A binder for this site had to cover nonpolar side chains on neighboring helices while accommodating the lysines, aspartate and glutamate among them, along with an adjoining loop rich in aromatic and polar groups. The target was an ArsR family transcriptional regulator from unclassified Candidatus Altiarchaeales, possibly a single domain of it, and the binder was a nanobody of 119 residues. All structures and binding outcomes here were computed, with no experimental measurements behind them.

Target sequence: MKMTHEKSLLLKFLGDTPQLRIVDFLLAHYRYDYSKKEIAEGAGIAVSTLYKVWGELEDLGIVTPTRAYGNTQLFRINTENPLVKELAKMDIALIEMTAPKEIPAINQE

Starting nanobody: QVQLQESGGGLVQAGGSLRLSCAASGTIFSIHIMGWYRQAPGKQREWVAGIIFPDVARYADFVKGRFTISRDNAKNTVFLQMNSLKPEDTAVYYCNREGSSGNSDGTPWGKGTQVTVSS

Co-folded model of the target and the binder:
């Protein structure tokens, strides 16, 4: 998983917090489940930081447990959660509202 | 890396319909927001519609209920159903994904699919 300083539009406009880094990563990968360690790596935060904020995400129903292997529990973002849906709508709106992309050359084919 | 291939374009008379398809391949992660864009010769590329979950979509104002974006996650495919087509809808249509790094030069574009609406 790539760990960069490039921030999503969501983080840029709402704030760069551990909670939003986790949500941003899970929204981007909503089809898949991950261990907490994998989520911390994908979100670009320390595992200890993830543990400090994880209870908040569970209490709001933003993350949902899926599969388990021995002592490892996997999680996915809860796409049926109303807050998750509103954050997803905001992601689309931010993409729509940001600066125009470069125009590629167009050749008639 | 995600690879995108647009299809389903063609020549259609005004008032007609087309269904565009966008197949994603090459990776199974990083496909969360998909969008349709269009570009006519000499014009800037413009956003048409976006979708993140099967039930969360937004549309540009010019669509006015004529187009519907949908996705089939099992097939890694996004669709654009275009109804009541007008000559001004003539353009090359592209799909694309939006990553966490924004929407600049880091986003690969496909070849697109030509939609031509005759009057």
């Amino acid at each position: 998983m790539k760990m960069t300083h490039e921030k999503s539009l969501l983080l840029k406009f709402l704030g760069d917090t551990p909670q939003l880094r986790i949500v941003d990563f899970l929204l981007a990968h909503y089809r898949y489940d991950y261990s907490k360690k994998e989520i911390a790596e994908g979100a670009g935060i320390a595992v200890s930081t993830l543990y400090k904020v994880w209870g908040e995400l569970e209490d709001l129903g933003i993350v949902t447990p899926t599969r388990a292997y021995g002592n490892t529990q996997l999680f996915r973002i809860n796409t049926e959660n109303p807050l998750v849906k509103e954050l997803a709508k905001m992601d689309i709106a931010l993409i729509e509202m940001t600066a125009p992309k470069e125009i590629p050359a167009i050749n008639q084919e | 890396q995600v690879q995108l291939q647009e299809s389903g374009g063609g020549l259609v008379q005004a008032g007609g319909s087309l269904r565009l398809s966008c197949a994603a391949s090459g990776t199974i992660f990083s496909i969360h927001i998909m969008g349709w864009y269009r570009q006519a010769p000499g014009k800037q590329r413009e956003w048409v519609a976006g979708i993140i979950f099967p039930d969360v979509a937004r549309y540009a104002d010019f669509v006015k209920g004529r187009f519907t974006i949908s996705r089939d996650n099992a097939k890694n495919t996004v669709f654009l159903q275009m109804n009541s087509l007008k000559p001004e809808d003539t353009a090359v249509y592209y799909c694309n994904r939006e990553g966490s790094s924004g929407n600049s030069d880091g986003t690969p574009w496909g070849k697109g699919t030509q939609v031509t609406v005759s009057s």

Numbering runs sequentially along each chain and follows no antibody scheme. In the starting model, the binder's CDR2 lay against target Ala88, Ile92 and their neighbors, CDR1 met the target loop from Tyr30 to Tyr32, and framework residues reached target Glu96, Ile103 and Pro104. Each candidate was built on the current lead and compared with it.

In the model, I28D appeared to leave the nanobody better at binding the target, and this candidate became the lead. Ile28 in CDR1 had made a backbone hydrogen bond to target Tyr32, whereas Asp28 kept no steady contact. Elsewhere, binder Ser100 gained a backbone hydrogen bond with target Leu9. The contacts at position 28 did not themselves explain the gain.

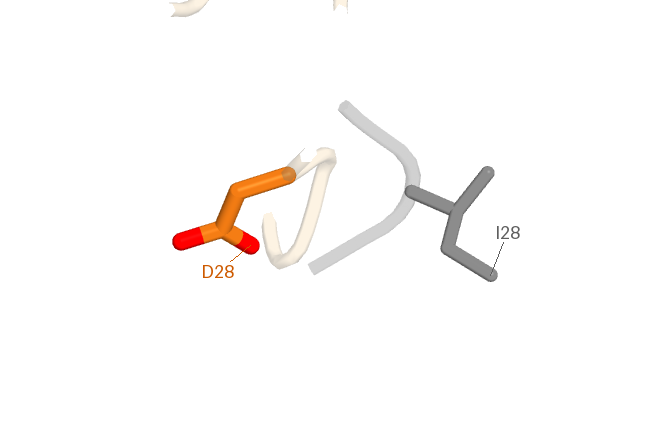
I28D, with the old binder laid onto the new pose, the old side chain gray and the new one orange; target residues, blue in the close-ups, were too distant to draw here. Throughout, dashed lines are the polar contacts of just the one model drawn; the discussion ignores those that don't recur across predictions.

The I31N and I52F mutant looked like a large improvement in predicted binding, and both substitutions were carried forward. In CDR1, Ile31 had lacked a steady partner, but Asn31 lay against target His29, Arg31 and Tyr32 and hydrogen bonded to the backbone of target Tyr30 and Arg31. In CDR2, Phe52 kept the isoleucine's contacts with target Ala88 and Ile92, gave up a backbone hydrogen bond to Tyr30, and added packing against Leu27, Tyr30 and Asp91. The bond between binder Ser100 and target Leu9 disappeared. A small amide suits exposed backbone and a broad ring can bridge helices, so either substitution could have contributed.

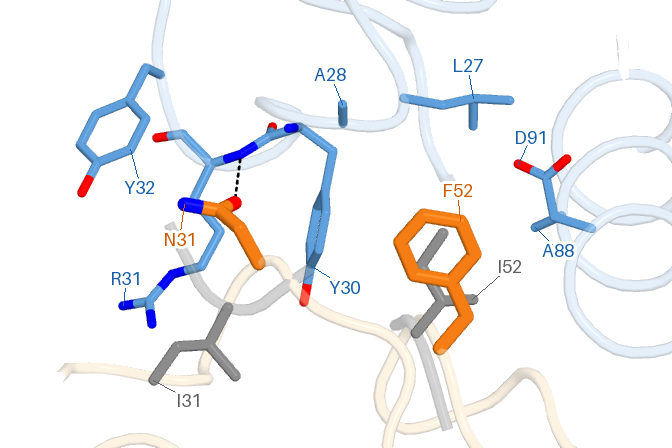
I52F and I31N with target Leu27, Ala28, Tyr30, Arg31, Tyr32, Ala88 and Asp91.

Grafting I33L and S101T onto the current lead loosened its predicted grip. Leu33 in CDR1 touched target Asp91 and Ile92 just as isoleucine had, while Thr101 in CDR3 reached target Met3 and Ser8, where serine had made no lasting contact. Binder Arg58 also gained a salt bridge to target Glu96. These added contacts left the decline unexplained, and the candidate was dropped.

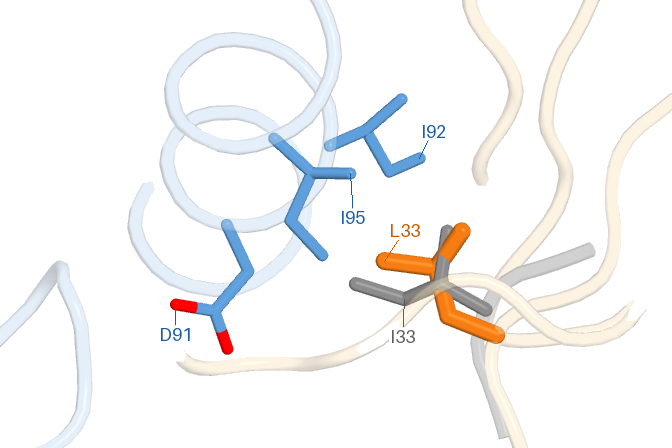
I33L with target Asp91, Ile92 and Ile95.

The candidate carrying N31E, G50K and D55F was predicted to underperform the lead by a wide margin, and it could not be placed reliably on the target. It removed the Asn31 amide that bonded to the target loop and the CDR2 Asp55 that paired with target Lys85. It also put a long, charged side chain where Gly50 had grazed target Ile92. Lost polar pairing or crowding could have been responsible.

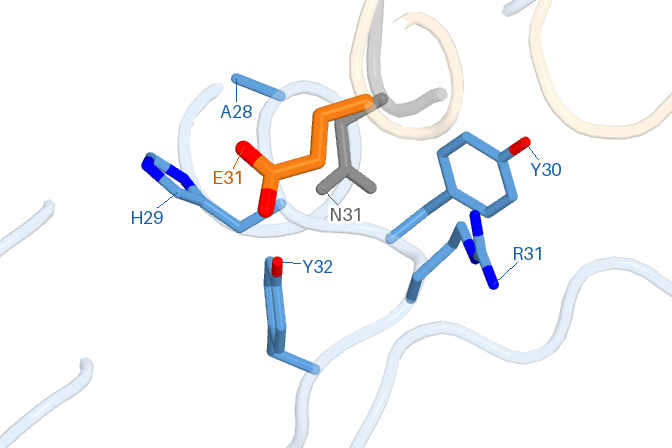
N31E, laid onto the earlier design's pose, with target Ala28 through Tyr32.

In the model, F53Y and P54G appeared to make binding far worse, with no dependable arrangement of the complex. Phe53 in CDR2 had nestled among target Leu27, Tyr30, Thr79, Val84 and Ala88, and Pro54 had brushed target Tyr30. A hydroxyl may have been costly in that largely nonpolar setting, or glycine may have relaxed a turn that proline held in shape.

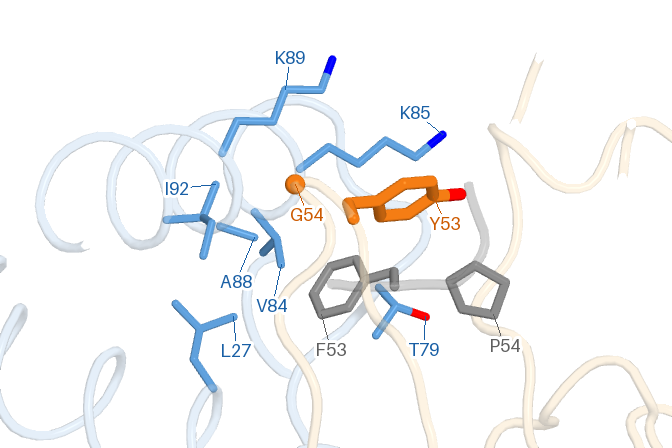
F53Y and P54G with target residues including Leu27, Thr79, Val84 and Ala88.

The V56W and S104Q mutant looked like a long step backward in the prediction, and its position on the target was uncertain. Val56 in CDR2 had rested against target Lys85, Ala88 and Lys89, whereas Ser104 in CDR3 had no steady partner. Tryptophan was plausibly too bulky to lie so close to the helix, although it was not tested alone.

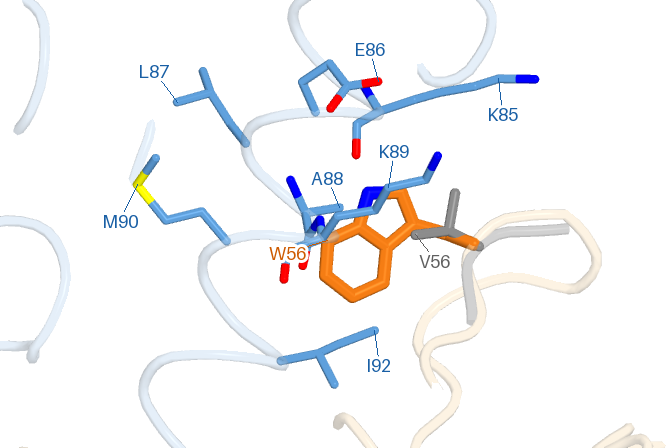
V56W, laid onto the earlier design's pose, with target Lys85 through Met90 and Ile92.

Adding G50F and F52V to the lead greatly weakened its modelled hold, leaving no trustworthy pose. Within CDR2, the pair introduced a ring where glycine had skimmed target Ile92 and removed the ring that stretched from target Leu27 to Ile92. This may have overfilled one spot while leaving a gap at the other.

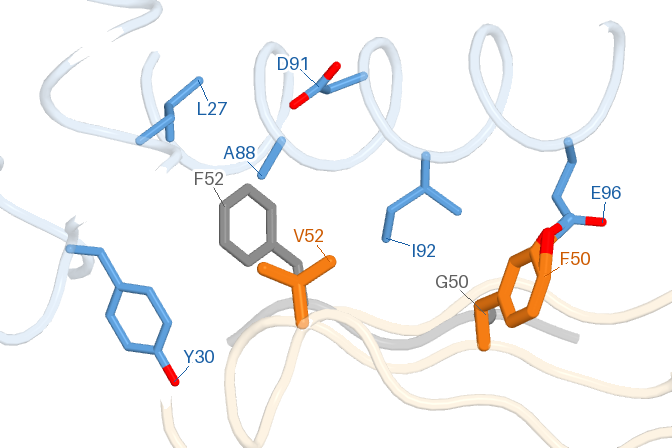
F52V and G50F with target Leu27, Tyr30, Ala88, Asp91, Ile92 and Glu96.

With F53E, V56D and R58V, all in CDR2, the binder fell far short of the lead in predicted binding and found no convincing placement. Carboxylates replaced the Phe53 and Val56 side chains that had covered target Ala88 and its surroundings, and burying such charges is usually expensive. Valine also lacked the reach of Arg58, which had lain along target Lys89, Ile92 and Ala93.

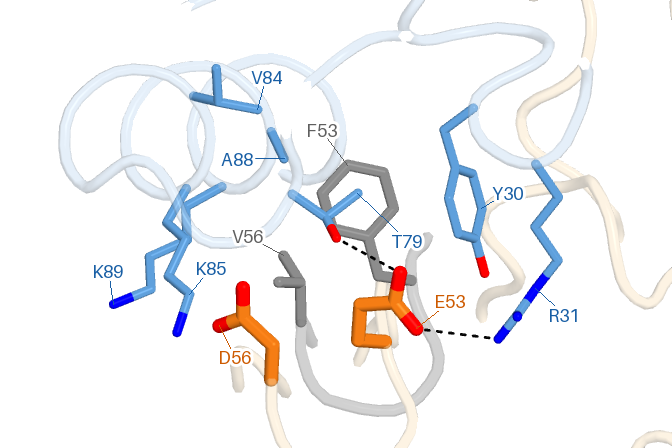
F53E and V56D with target residues including Tyr30, Val84, Lys85, Ala88 and Lys89.

In the model, S30T, P54V and D55N appeared to leave the binder much poorer at binding, and its new contacts could not be assigned. Ser30 in CDR1 had hydrogen bonded to target Tyr30 and Arg31, Pro54 had lightly touched target Tyr30, and Asp55 had paired with target Lys85. Losing both the proline's constraint and the adjacent charge could have unsettled CDR2, though a cost from threonine was not excluded.

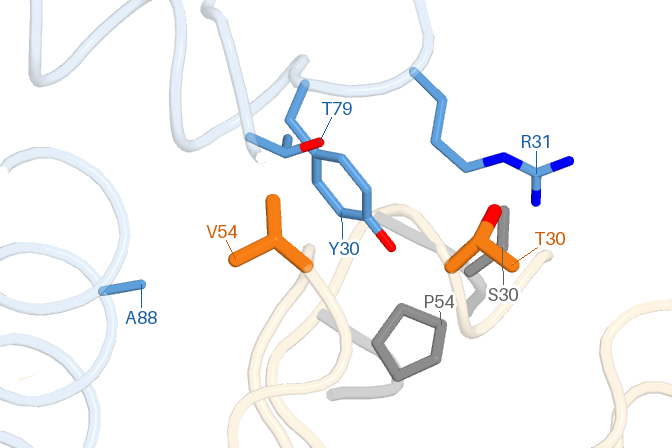
S30T and P54V, laid onto the earlier design's pose, with target Tyr30, Arg31, Thr79 and Ala88.

The N31Y and S100H mutant looked like a step backward in computed binding. Tyr31 still lay against target Arg31 and Tyr32 and hydrogen bonded to the latter, but it lost the asparagine's bonds to the target backbone and its contact with target His29. His100, replacing an unengaged CDR3 serine, met target Ser8 and Ala28 and paired backbones with Leu9. Those additions may not have repaid the loss of the amide.

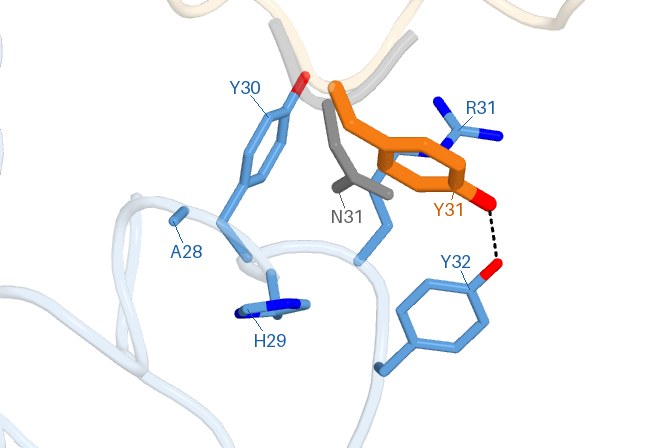
N31Y with target Ala28, His29, Tyr30, Arg31 and Tyr32.

Grafting S30T, D55Y and S104H onto the lead weakened its predicted grip. Thr30 preserved the serine's contacts, and the previously idle position 104 now reached target Ile95, Thr98 and Ala99, hydrogen bonding to Thr98. Tyr55, however, lost the salt bridge to target Lys85 and found no replacement. Binder Asn31 also lost its bond to target Tyr30, and binder Phe53 its contact with target Val84. The central losses seemed to outweigh the peripheral gains.

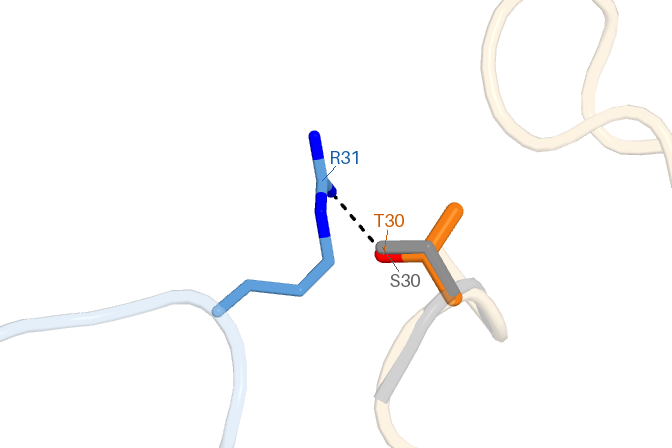
S30T with target Arg31.

The candidate bearing I51V and P54L trailed the lead badly in predicted binding, and the model could not settle on a complex. These CDR2 residues had only grazed the target, Ile51 at Ile92 and Pro54 at Tyr30. Such slight contacts did not explain so large a drop, which suggested that one or both helped shape the binder's loop.

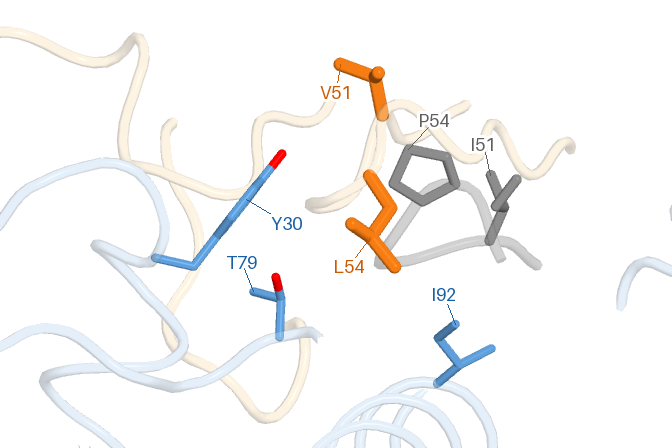
P54L and I51V with target Tyr30, Thr79 and Ile92.

In the model, S101N alone appeared to make the binder worse at binding. Ser101 in CDR3 had no steady contact, and asparagine only brushed target Glu6, Lys7 and Lys12. The cost belonged to this substitution, but the contacts offered no clear reason for it.

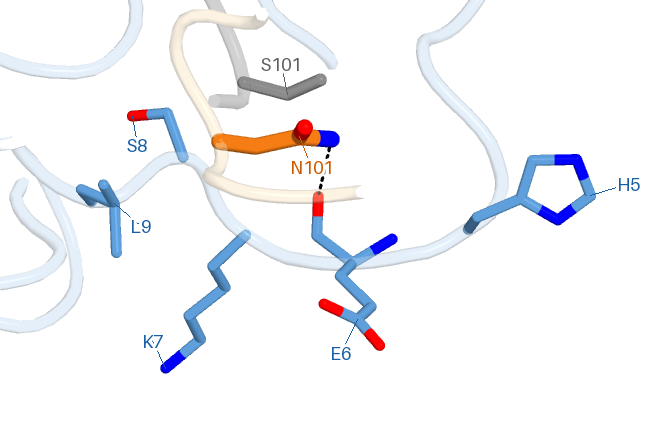
S101N with target His5 through Leu9.

The G99S, S100A and P108I mutant looked like an improvement in predicted binding and became the current lead. All three substitutions lay in CDR3. Ser99 skimmed target Ile95 as glycine had, and positions 100 and 108 had no steady contact before or after. Binder framework Tyr37 newly met target Ala99. An indirect effect on loop shape or seating was plausible, but no single substitution could be credited.

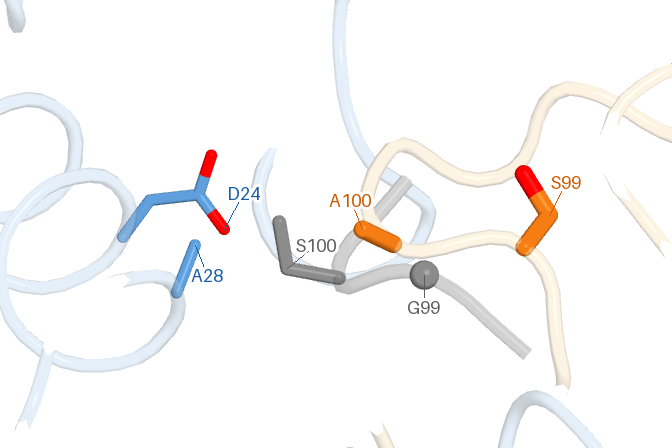
S100A and G99S with target Asp24 and Ala28.

Introducing G50T alone sharply loosened the new lead's modelled grip, and no reliable complex emerged. Binder Gly50 had only just touched target Ile92. Threonine now joined lysine and phenylalanine as replacements that accompanied a steep decline, this time with no other substitution to share the cost. The position probably had little room for a side chain, or needed glycine's backbone freedom.

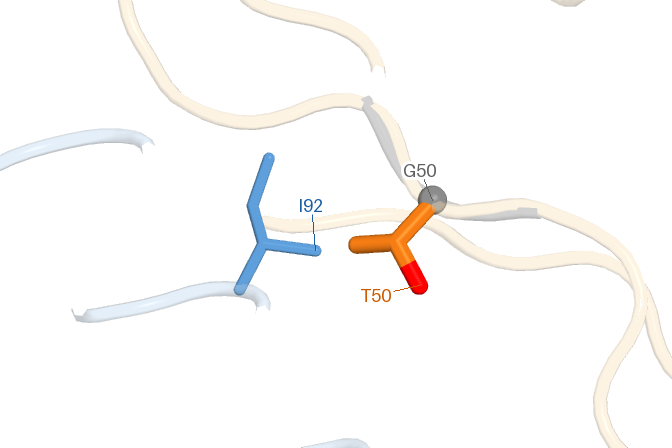
G50T, laid onto the earlier design's pose, with target Ile92.

The candidate carrying F52Y, F53M and the reversion I108P was predicted to underperform the current lead. Tyr52 retained the phenylalanine's packing and added a hydrogen bond to the backbone of target Leu27. Met53 kept target Tyr30 and Thr79 but lost Leu27, Val84 and Ala88. Position 108 stayed out of contact, and binder Arg58 gained a salt bridge to target Glu96. Reduced packing at position 53 was the most visible liability, although the other substitutions may have contributed.

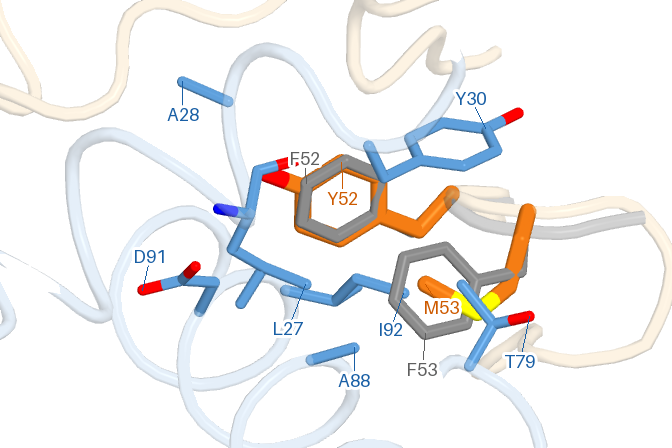
F52Y and F53M with target Leu27, Ala28, Tyr30, Thr79, Ala88, Asp91 and Ile92.

In the model, A100G and S101N appeared to leave binding about the same, so the lead was retained. Gly100 paired backbones with target Leu9, where alanine had lacked a steady partner. Asn101 lay against target Asp91, whereas serine had brushed target Ser8 and Leu9. Glycine or the altered CDR3 may have offset the cost that S101N had shown alone.

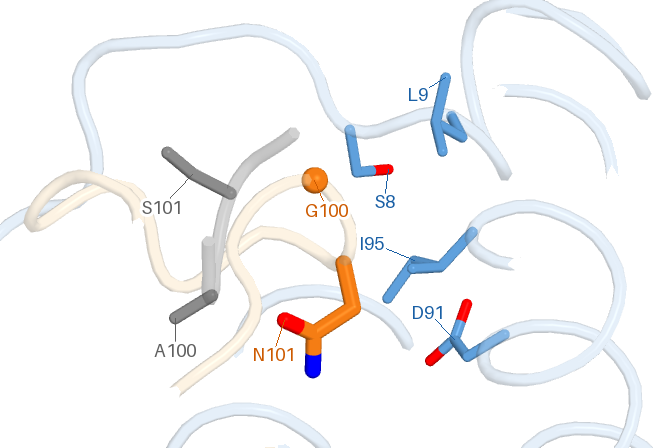
S101N and A100G, with the old binder laid onto the new pose, beside target Ser8, Leu9, Asp91 and Ile95.

The I51S and N103F mutant looked like a step backward in predicted binding. Ser51 grazed target Ile92 as isoleucine had, and Phe103 reached target Glu6, Lys7 and Ser8 from a previously unengaged CDR3 position. Binder Asp28 gained a salt bridge to target Arg31. However, binder Asn31 lost its contact with target His29 and its bond to the backbone of target Arg31, and binder Phe53 lost target Val84. Peripheral gains again seemed insufficient to cover central losses.

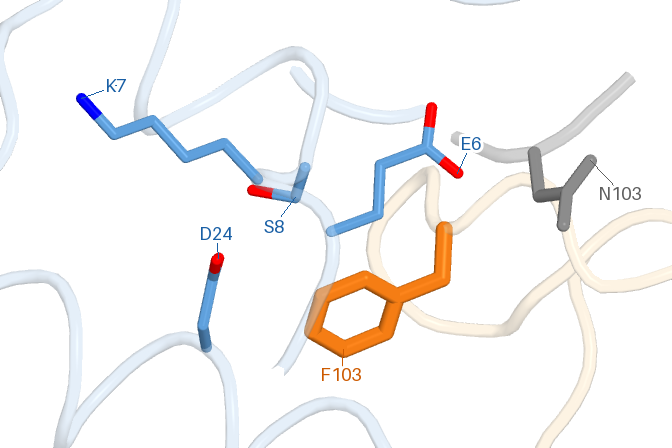
N103F, with the old binder laid onto the new pose, beside target Glu6, Lys7, Ser8 and Asp24.

The best design overall carried I28D, I31N, I52F, G99S, S100A and P108I. It was predicted to bind far better than the starting nanobody, with moderate confidence in the modelled interface.

Final nanobody: QVQLQESGGGLVQAGGSLRLSCAASGTDFSNHIMGWYRQAPGKQREWVAGIFFPDVARYADFVKGRFTISRDNAKNTVFLQMNSLKPEDTAVYYCNRESASGNSDGTIWGKGTQVTVSS

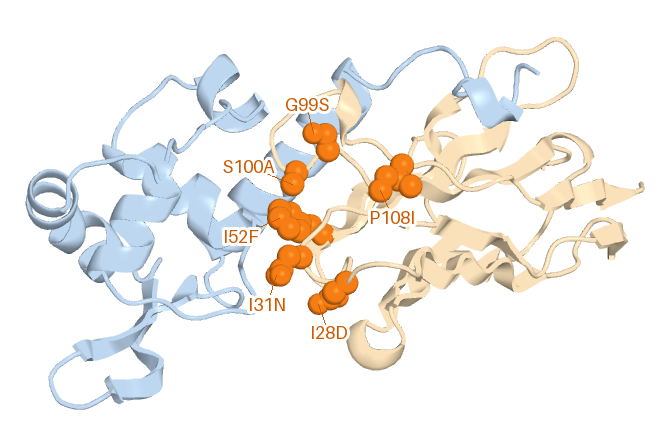
The whole final complex, with the target pale blue, the binder pale orange and the side chains that differ from the start as orange spheres.

The predictions favored a binder centered on CDR2, with phenylalanines at 52 and 53 together covering target Leu27, Tyr30, Val84, Ala88 and Ile92. Around them they favored an acidic residue at 55 facing target Lys85, a compact nonpolar one at 56, and arginine's long side chain at 58 along the helix. In CDR1, small polar residues at 30 and 31 suited the target loop, particularly an asparagine able to bond to its backbone, while Ile33 covered target Asp91, Ile92 and Ile95. Binder framework residues, including Tyr37, Arg45 and Trp47, extended the interface toward the target's tail.

The predictions most clearly disfavored replacing binder Gly50. They also went against every candidate that replaced Pro54, Asp55, Phe53 or Asn31, or put bulk or charge at 56, although those substitutions always came with others. Larger CDR3 side chains that made new peripheral contacts never came with a predicted gain, so the favored course was to preserve the CDR2 packing and CDR1 hydrogen bonds first.